Mutating a minibinder against an Armatimonas aspartic protease

The target, a clan AA aspartic protease from Armatimonas: MRGAVQNLQACLTVRLILPSGHQVGLEFVVDTGFEGALALPLETIAQLKLPFELELDSVLADGNAVPTPVHSATILWQNKQIDVAILGLGERPLLGTALLADYRLTVDFFESGQVTVLPITV

The starting binder, a 68-residue miniprotein: NKKKKGKKYKITVELSAGGKSETLKFTIPSLSANQLIAALLLVRFTVKDPEMKEQAVSQLIEAFRELQ

Here is the predicted structure of the unmutated complex.
Amino acid sequence: MRGAVQNLQACLTVRLILPSGHQVGLEFVVDTGFEGALALPLETIAQLKLPFELELDSVLADGNAVPTPVHSATILWQNKQIDVAILGLGERPLLGTALLADYRLTVDFFESGQVTVLPITV
Amino acid sequence: NKKKKGKKYKITVELSAGGKSETLKFTIPSLSANQLIAALLLVRFTVKDPEMKEQAVSQLIEAFRELQ
């Protein structure tokens, strides 16, 4: 897969297959500190009508839980259709290390610099 | 599903390995395959330690069976 750097952020377009059967391309920021597959703002999830599956509760240091809705989506990733969990959080679409496993991420950190996610071959 | 909206299942998964512990709490609207698959995908992607991952998978499957 190929994308570009914008404002020193590595960006990739991922195609989602919506429940209607329509496909939409969304721009994601690659975040190597995000351990999930994908995160989307709640507003984006609602606009795309991604099915709700469950709520993940976490315990903060002060003992308060912050519930995170978990939705599902089918995406085109590396020429394959795969199902992924979508975390409903944040203000930007994020792509995490769960999708990068077994791939080489290459980023040229300048404006319009190349971003690639390619199979690791021996 | 015979249950109407408003029923929720609370599942707590307690993980322990190498002197560390972690707790995941799920609120699940139904016990269908979709919810189990979503929980398992979440564990697969977010729990790093292999021993903790195995514990989480086992506890989720058991919880879904017992709540049926």
């Amino acid at each position: 897969m190929r994308g570009a750097v914008q404002n020193l952020q590595a960006c990739l377009t991922v195609r989602l297959i919506l429940p209607s059967g329509h496909q939409v391309g969304l721009e994601f920021v690659v975040d190597t500190g995000f351990e999930g597959a994908l995160a989307l703002p709640l507003e984006t999830i609602a606009q795309l009508k991604l099915p709700f599956e469950l709520e993940l509760d976490s315990v903060l240091a002060d003992g308060n839980a912050v519930p995170t809705p978990v939705h599902s989506a089918t995406i085109l990733w590396q020429n394959k259709q795969i199902d992924v969990a979508i975390l409903g959080l944040g203000e930007r679409p994020l792509l995490g290390t769960a999708l990068l496993a077994d791939y080489r991420l290459t980023v040229d950190f300048f404006e319009s610099g190349q971003v690639t996610v390619l199979p690791i071959t021996v | 599903n015979k249950k109407k909206k408003g029923k929720k299942y609370k599942i707590t998964v307690e993980l322990s390995a190498g002197g560390k512990s972690e707790t995941l709490k799920f609120t699940i609207p139904s016990l269908s395959a979709n919810q189990l698959i979503a929980a398992l995908l979440l564990v697969r992607f977010t729990v790093k330690d292999p021993e903790m991952k195995e514990q989480a998978v086992s506890q989720l499957i058991e919880a879904f069976r017992e709540l049926q």

The binder's second strand pairs with the target's strand at E55 and D57, while its first helix lies across target E53, L56, V70, D83 and V84, reaching toward the E35 loop and helical A98. All structures and outcomes here are computed predictions, not laboratory measurements. Every mutation is in the binder.

1. Q: Binder A39, in the helix, grazes target L54. A colleague thinks A39E lowers predicted binding relative to the start. Is that so?

A: Yes, sharply. No reliable complex emerges. A larger, charged side chain probably fits badly beside that leucine.

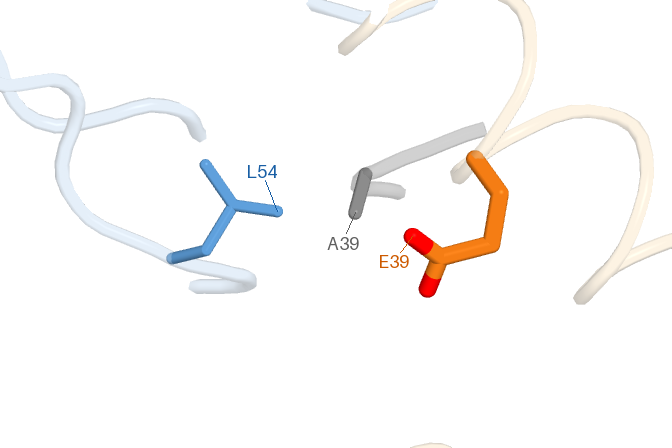
A39E beside target L54, with the old side chain gray, the new one orange and target residues blue. Only one of the repeated predictions is pictured each time, with dashes for its possible hydrogen bonds; the text follows the consensus of the predictions, so the two can differ.

2. Q: Binder strand residue K25 lies against target D57, backbones hydrogen-bonded, and binder loop residue K48 salt-bridges target E35. What happens to predicted binding with K25L and K48E?

A: It goes down, and the binder's placement becomes uncertain. Both mutations remove positive charge near target acids, so either could be responsible.

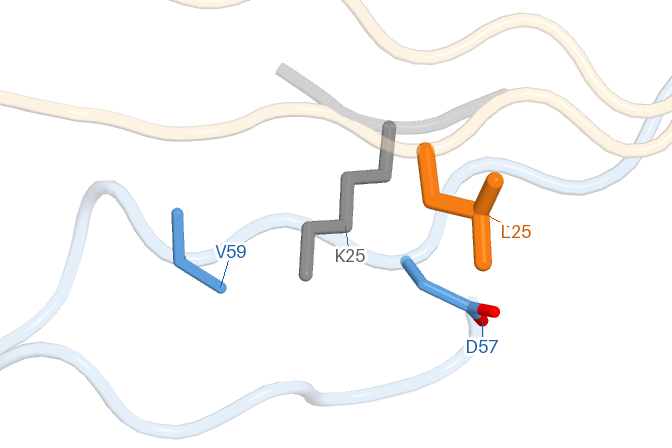
K25L with target D57 and V59.

3. Q: Binder strand residue I28 skims target L54, loop residue S32 has no stable contact, and helical F45 rests on target A37 and A98. Would you expect I28L, S32T and F45E to loosen the modelled hold?

A: No, it is predicted to tighten greatly, making this the current lead. Binder L28 packs against target L54, while T32 stays uninvolved. Binder E45 keeps the old contacts and adds target A85, hydrogen-bonding to its backbone; binder R44 bonds to target D83's backbone. Better packing and polar anchoring may both help, but their shares are unknown.

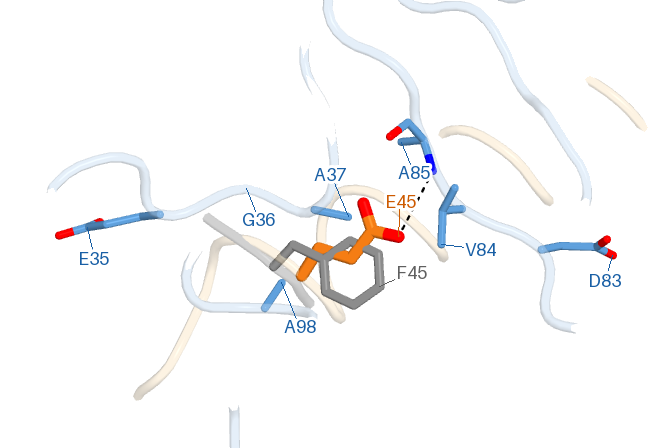
F45E with target E35–A37, D83–A85 and A98.

4. Q: Binder I37, in the helix, has no lasting target contact. Were the binder to carry I37K, how would it fare?

A: Likely better, and it becomes the current lead. Binder K37 lies against target D83 and forms a salt bridge, the probable source of the gain. Binder L42 also reaches target A85, though binder R44 loses its hydrogen bond.

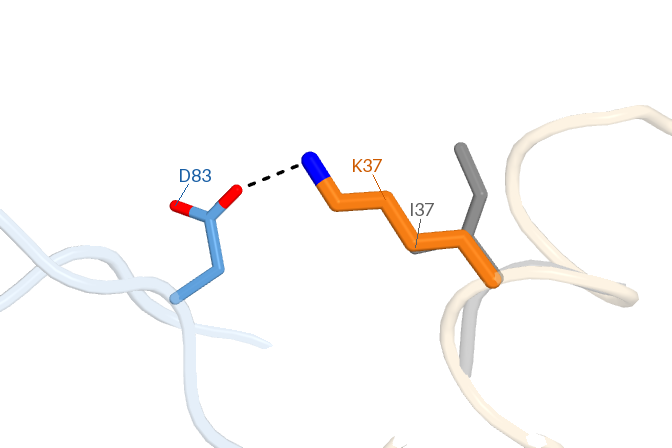
I37K with target D83.

5. Q: Binder loop residue P29 sits against target F52. Is my colleague right that P29K weakens predicted binding?

A: No, predicted binding is comparable, and the current lead stays. Binder K29 finds no stable partner, and binder Q35 loses its bond to target E53's backbone. Apparently these contacts can be spared here.

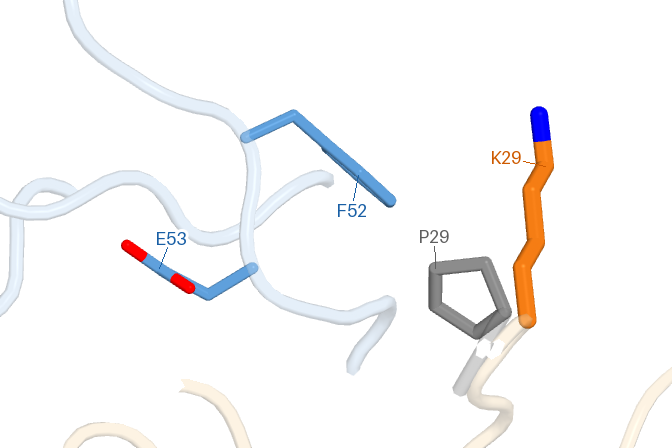
P29K with target F52 and E53.

6. Q: Binder strand residue F26 covers target L54 and L56; binder E45 contacts target A37, A85 and A98. What happens to predicted binding with F26W and E45G?

A: It drops steeply. Binder W26 keeps both leucines, but G45 only brushes target E35 and A98, and binder K48 loses a bond to target E35's backbone. Glycine removes packing and tends to destabilize helices, making it the likelier cause, though tryptophan is not cleared.

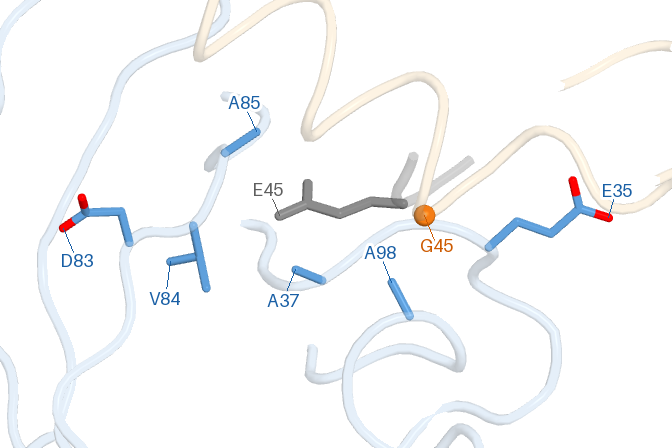
E45G with target E35, A37, D83–A85 and A98.

7. Q: Binder Q35, in the helix, hydrogen-bonds to target E53's backbone, binder L41 packs against target D83 and V84, and binder E45 bonds to target A85's backbone. Would you expect Q35L, L41A and E45F to loosen the modelled hold?

A: Yes, it is predicted to loosen greatly, with no dependable binding geometry. Losing two hydrogen-bonding side chains while shrinking a hydrophobic one may be too much at once.

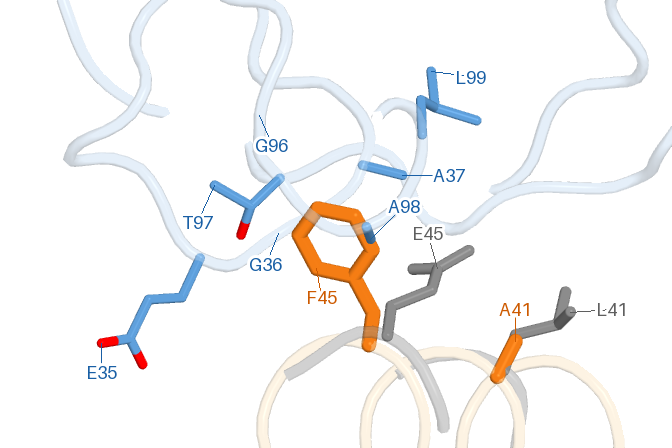
E45F and L41A, laid onto the earlier design's pose, with target E35–A37 and G96–L99.

8. Q: Binder N34, in the helix, just reaches target E53. How would a binder carrying N34R fare?

A: Likely on par with the current lead, which is kept. Binder R34 contacts target P51 and salt-bridges target E53, while binder Q35 stops packing on that glutamate. The gain and loss may cancel.

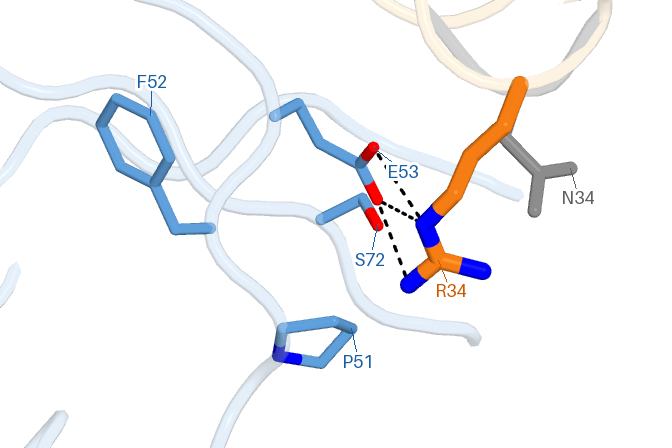
N34R with target P51–E53 and S72.

9. Q: Binder L41 rests on target D83 and V84, and helical T46 grazes target E35 and G36. My colleague expects L41M with T46F to bind more poorly in the model. Do you agree?

A: No, predicted binding is stronger, and this becomes the current lead. Binder M41 extends to target A85, F46 covers target E35, G36 and L87, and binder L42 gains target L54 and V70. Binder E45 shifts from target A37 to G36 and loses its hydrogen bond, as does binder T27 with target D57. Broader packing plausibly outweighs those losses, though neither mutation is tested alone.

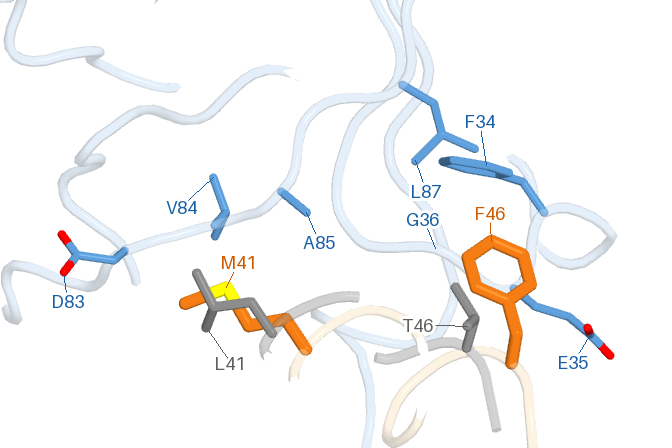
L41M and T46F with target F34–G36, D83–A85 and L87.

10. Q: Binder K25 pairs with target D57 through the backbone, while binder N34 skims target E53 and binder Q35 bonds to its backbone. What happens to predicted binding with K25R, N34K and Q35R?

A: It likely stays put, so the current lead stands. Binder R25 keeps the pairing. Binder K34 and R35 both salt-bridge target E53, adding hydrogen bonds to target S72 and F52's backbone respectively. Binder K37 stops packing on target D83. The extra polar contacts bring no net gain.

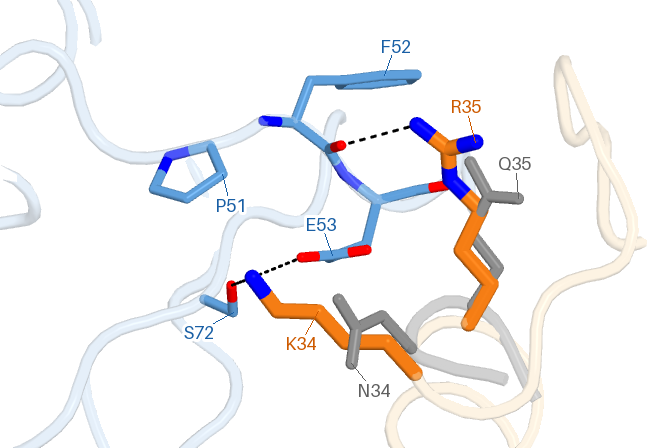
Q35R and N34K with target P51–E53 and S72.

11. Q: Binder K25 and Q35 still meet target D57 and E53. Would you expect K25R with Q35R to loosen the modelled hold?

A: Yes, it is predicted to loosen. Both arginines make the same contacts as in round 10, and binder K37 again loses its packing. The two variants differ only by N34K, which seems to offset a cost of this pair.

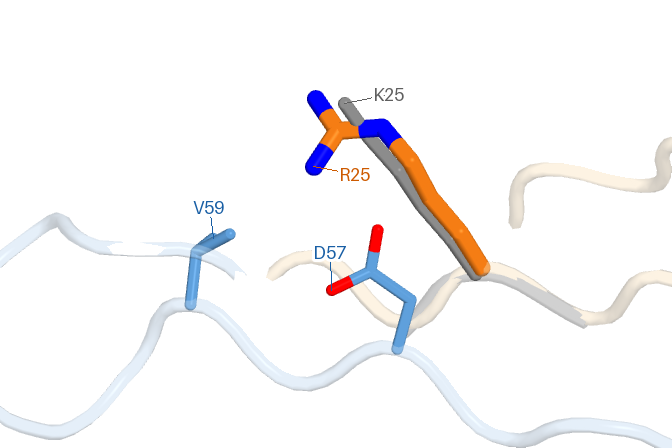
K25R with target D57 and V59.

12. Q: Binder K25 hydrogen-bonds to target D57, backbone to backbone. Were the binder to carry only K25R, how would it fare?

A: Likely level with the current lead, which remains. Binder R25 preserves the bond and the positive charge, and also lies against target D57. This points to Q35R as the liability in round 11, despite its salt bridge.

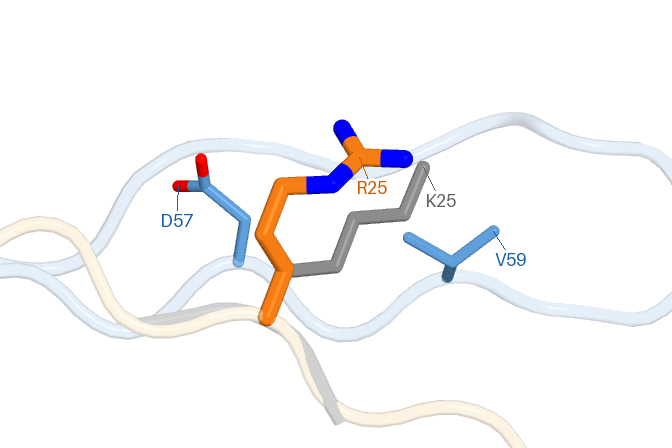
K25R beside target D57 and V59.

13. Q: Binder A39 grazes target L54, binder E45 rests on target G36 and A98, and binder F46 covers target E35, G36 and L87. Is my colleague right that A39R, E45Y and F46Y lower predicted binding?

A: Yes, drastically, and no trustworthy complex forms. All three add bulk, so crowding is plausible. As in round 1, a long charged residue at binder position 39 is suspect, though here it is not isolated.

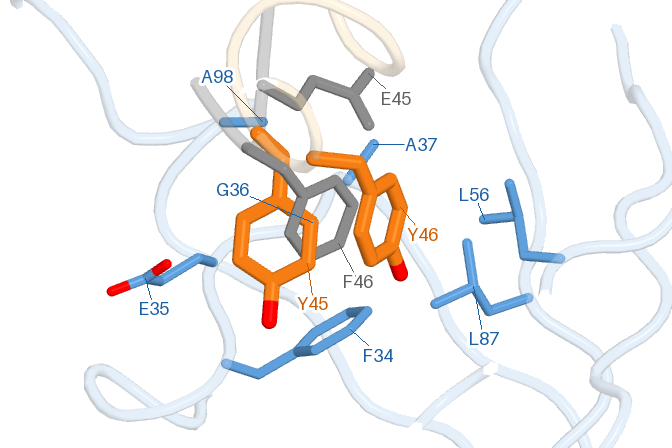
E45Y and F46Y with target F34–A37, L56, L87 and A98.

14. Q: Binder Q35 lies against target E53 and bonds to its backbone. What happens to predicted binding with Q35N?

A: It is about unchanged, and the current lead is retained. Binder N35 keeps the backbone bond and adds another hydrogen bond to that glutamate, while binder K25 touches target V59. The shorter amide seems to do the same job.

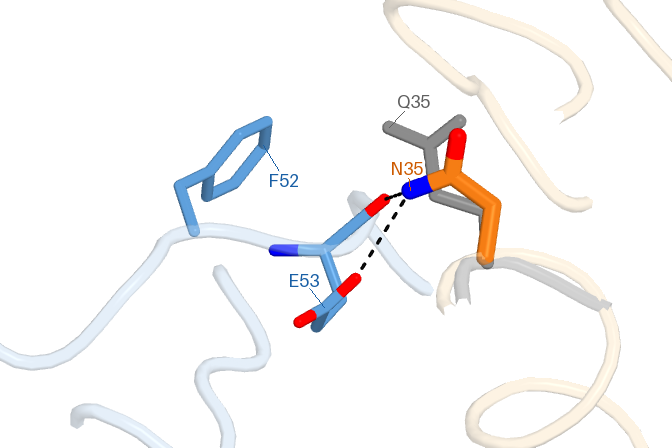
Q35N with target F52 and E53.

15. Q: Binder Q35 bonds to target E53, binder K37 salt-bridges target D83, and binder E45 packs against target G36 and A98. Would you expect Q35H, K37H and E45M to loosen the modelled hold?

A: Yes, the predicted loss is large, and the binder cannot be placed reliably. Histidine, shorter and mostly neutral, probably cannot replace lysine's salt bridge, but the other mutations may contribute.

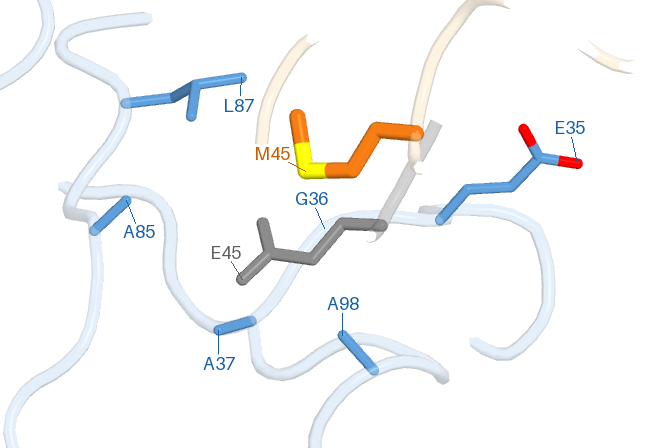
E45M with target E35–A37, A85, L87 and A98.

16. Q: Binder L28 packs against target L54, and binder Q35 bonds to target E53's backbone. How would a binder carrying L28M and Q35E fare?

A: Likely worse than the current lead. Binder M28 keeps its contact, but binder E35 only brushes target E53 and L54. Binder L42 loses target L54, and binder E45 slips from target G36 to A37. Glutamate cannot donate the amide's hydrogen bond and may repel target E53, although methionine could share the blame.

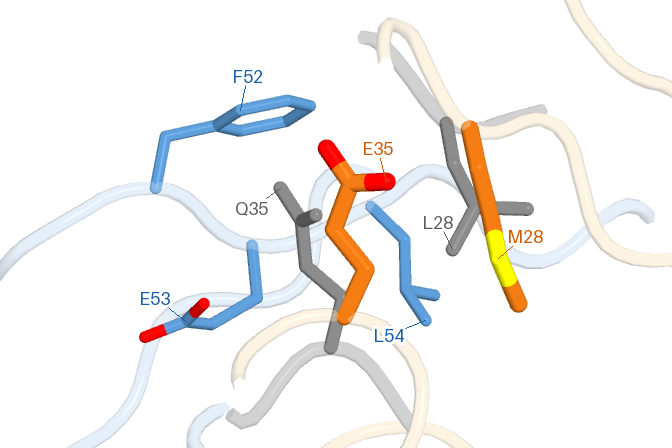
Q35E and L28M with target F52–L54.

The best design comes from round 9 and carries I28L, S32T, I37K, L41M, F45E and T46F. Its modelled interface is confident, and it is predicted to bind far better than the start.

Its sequence: NKKKKGKKYKITVELSAGGKSETLKFTLPSLTANQLKAALMLVREFVKDPEMKEQAVSQLIEAFRELQ

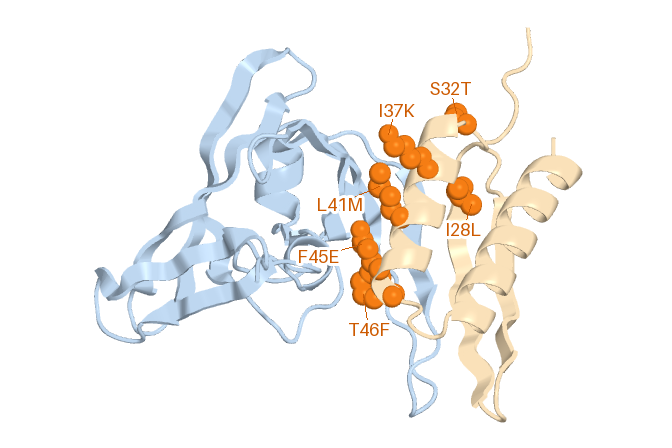
The final complex, with the target pale blue, the binder pale orange and side chains that differ from the start as orange spheres.

Against this target, the predictions favor a paired strand beside a well-packed helix. Binder positions 25 and 27 bond to the backbone of target D57 and E55, with lysine or arginine at 25. Hydrophobic binder F26, L28 and L42 cover target L54, L56 and V70, while binder M41 and F46 extend the packing to target V84, A85, G36 and L87. Lysine at binder 37, facing target D83, is the one gain traced to a single mutation. A neutral amide suits binder 35, beside target E53, and alanine suits 39. Glutamate is favored at binder 45, though every alternative comes with other mutations.

The predictions discourage long charged side chains at binder 39, arginine or glutamate at 35, and removing the positive charges at 25 and 48 together. Binder positions 29 and 34 appear tolerant, and extra salt bridges to target E53 bring no net predicted gain over the current lead.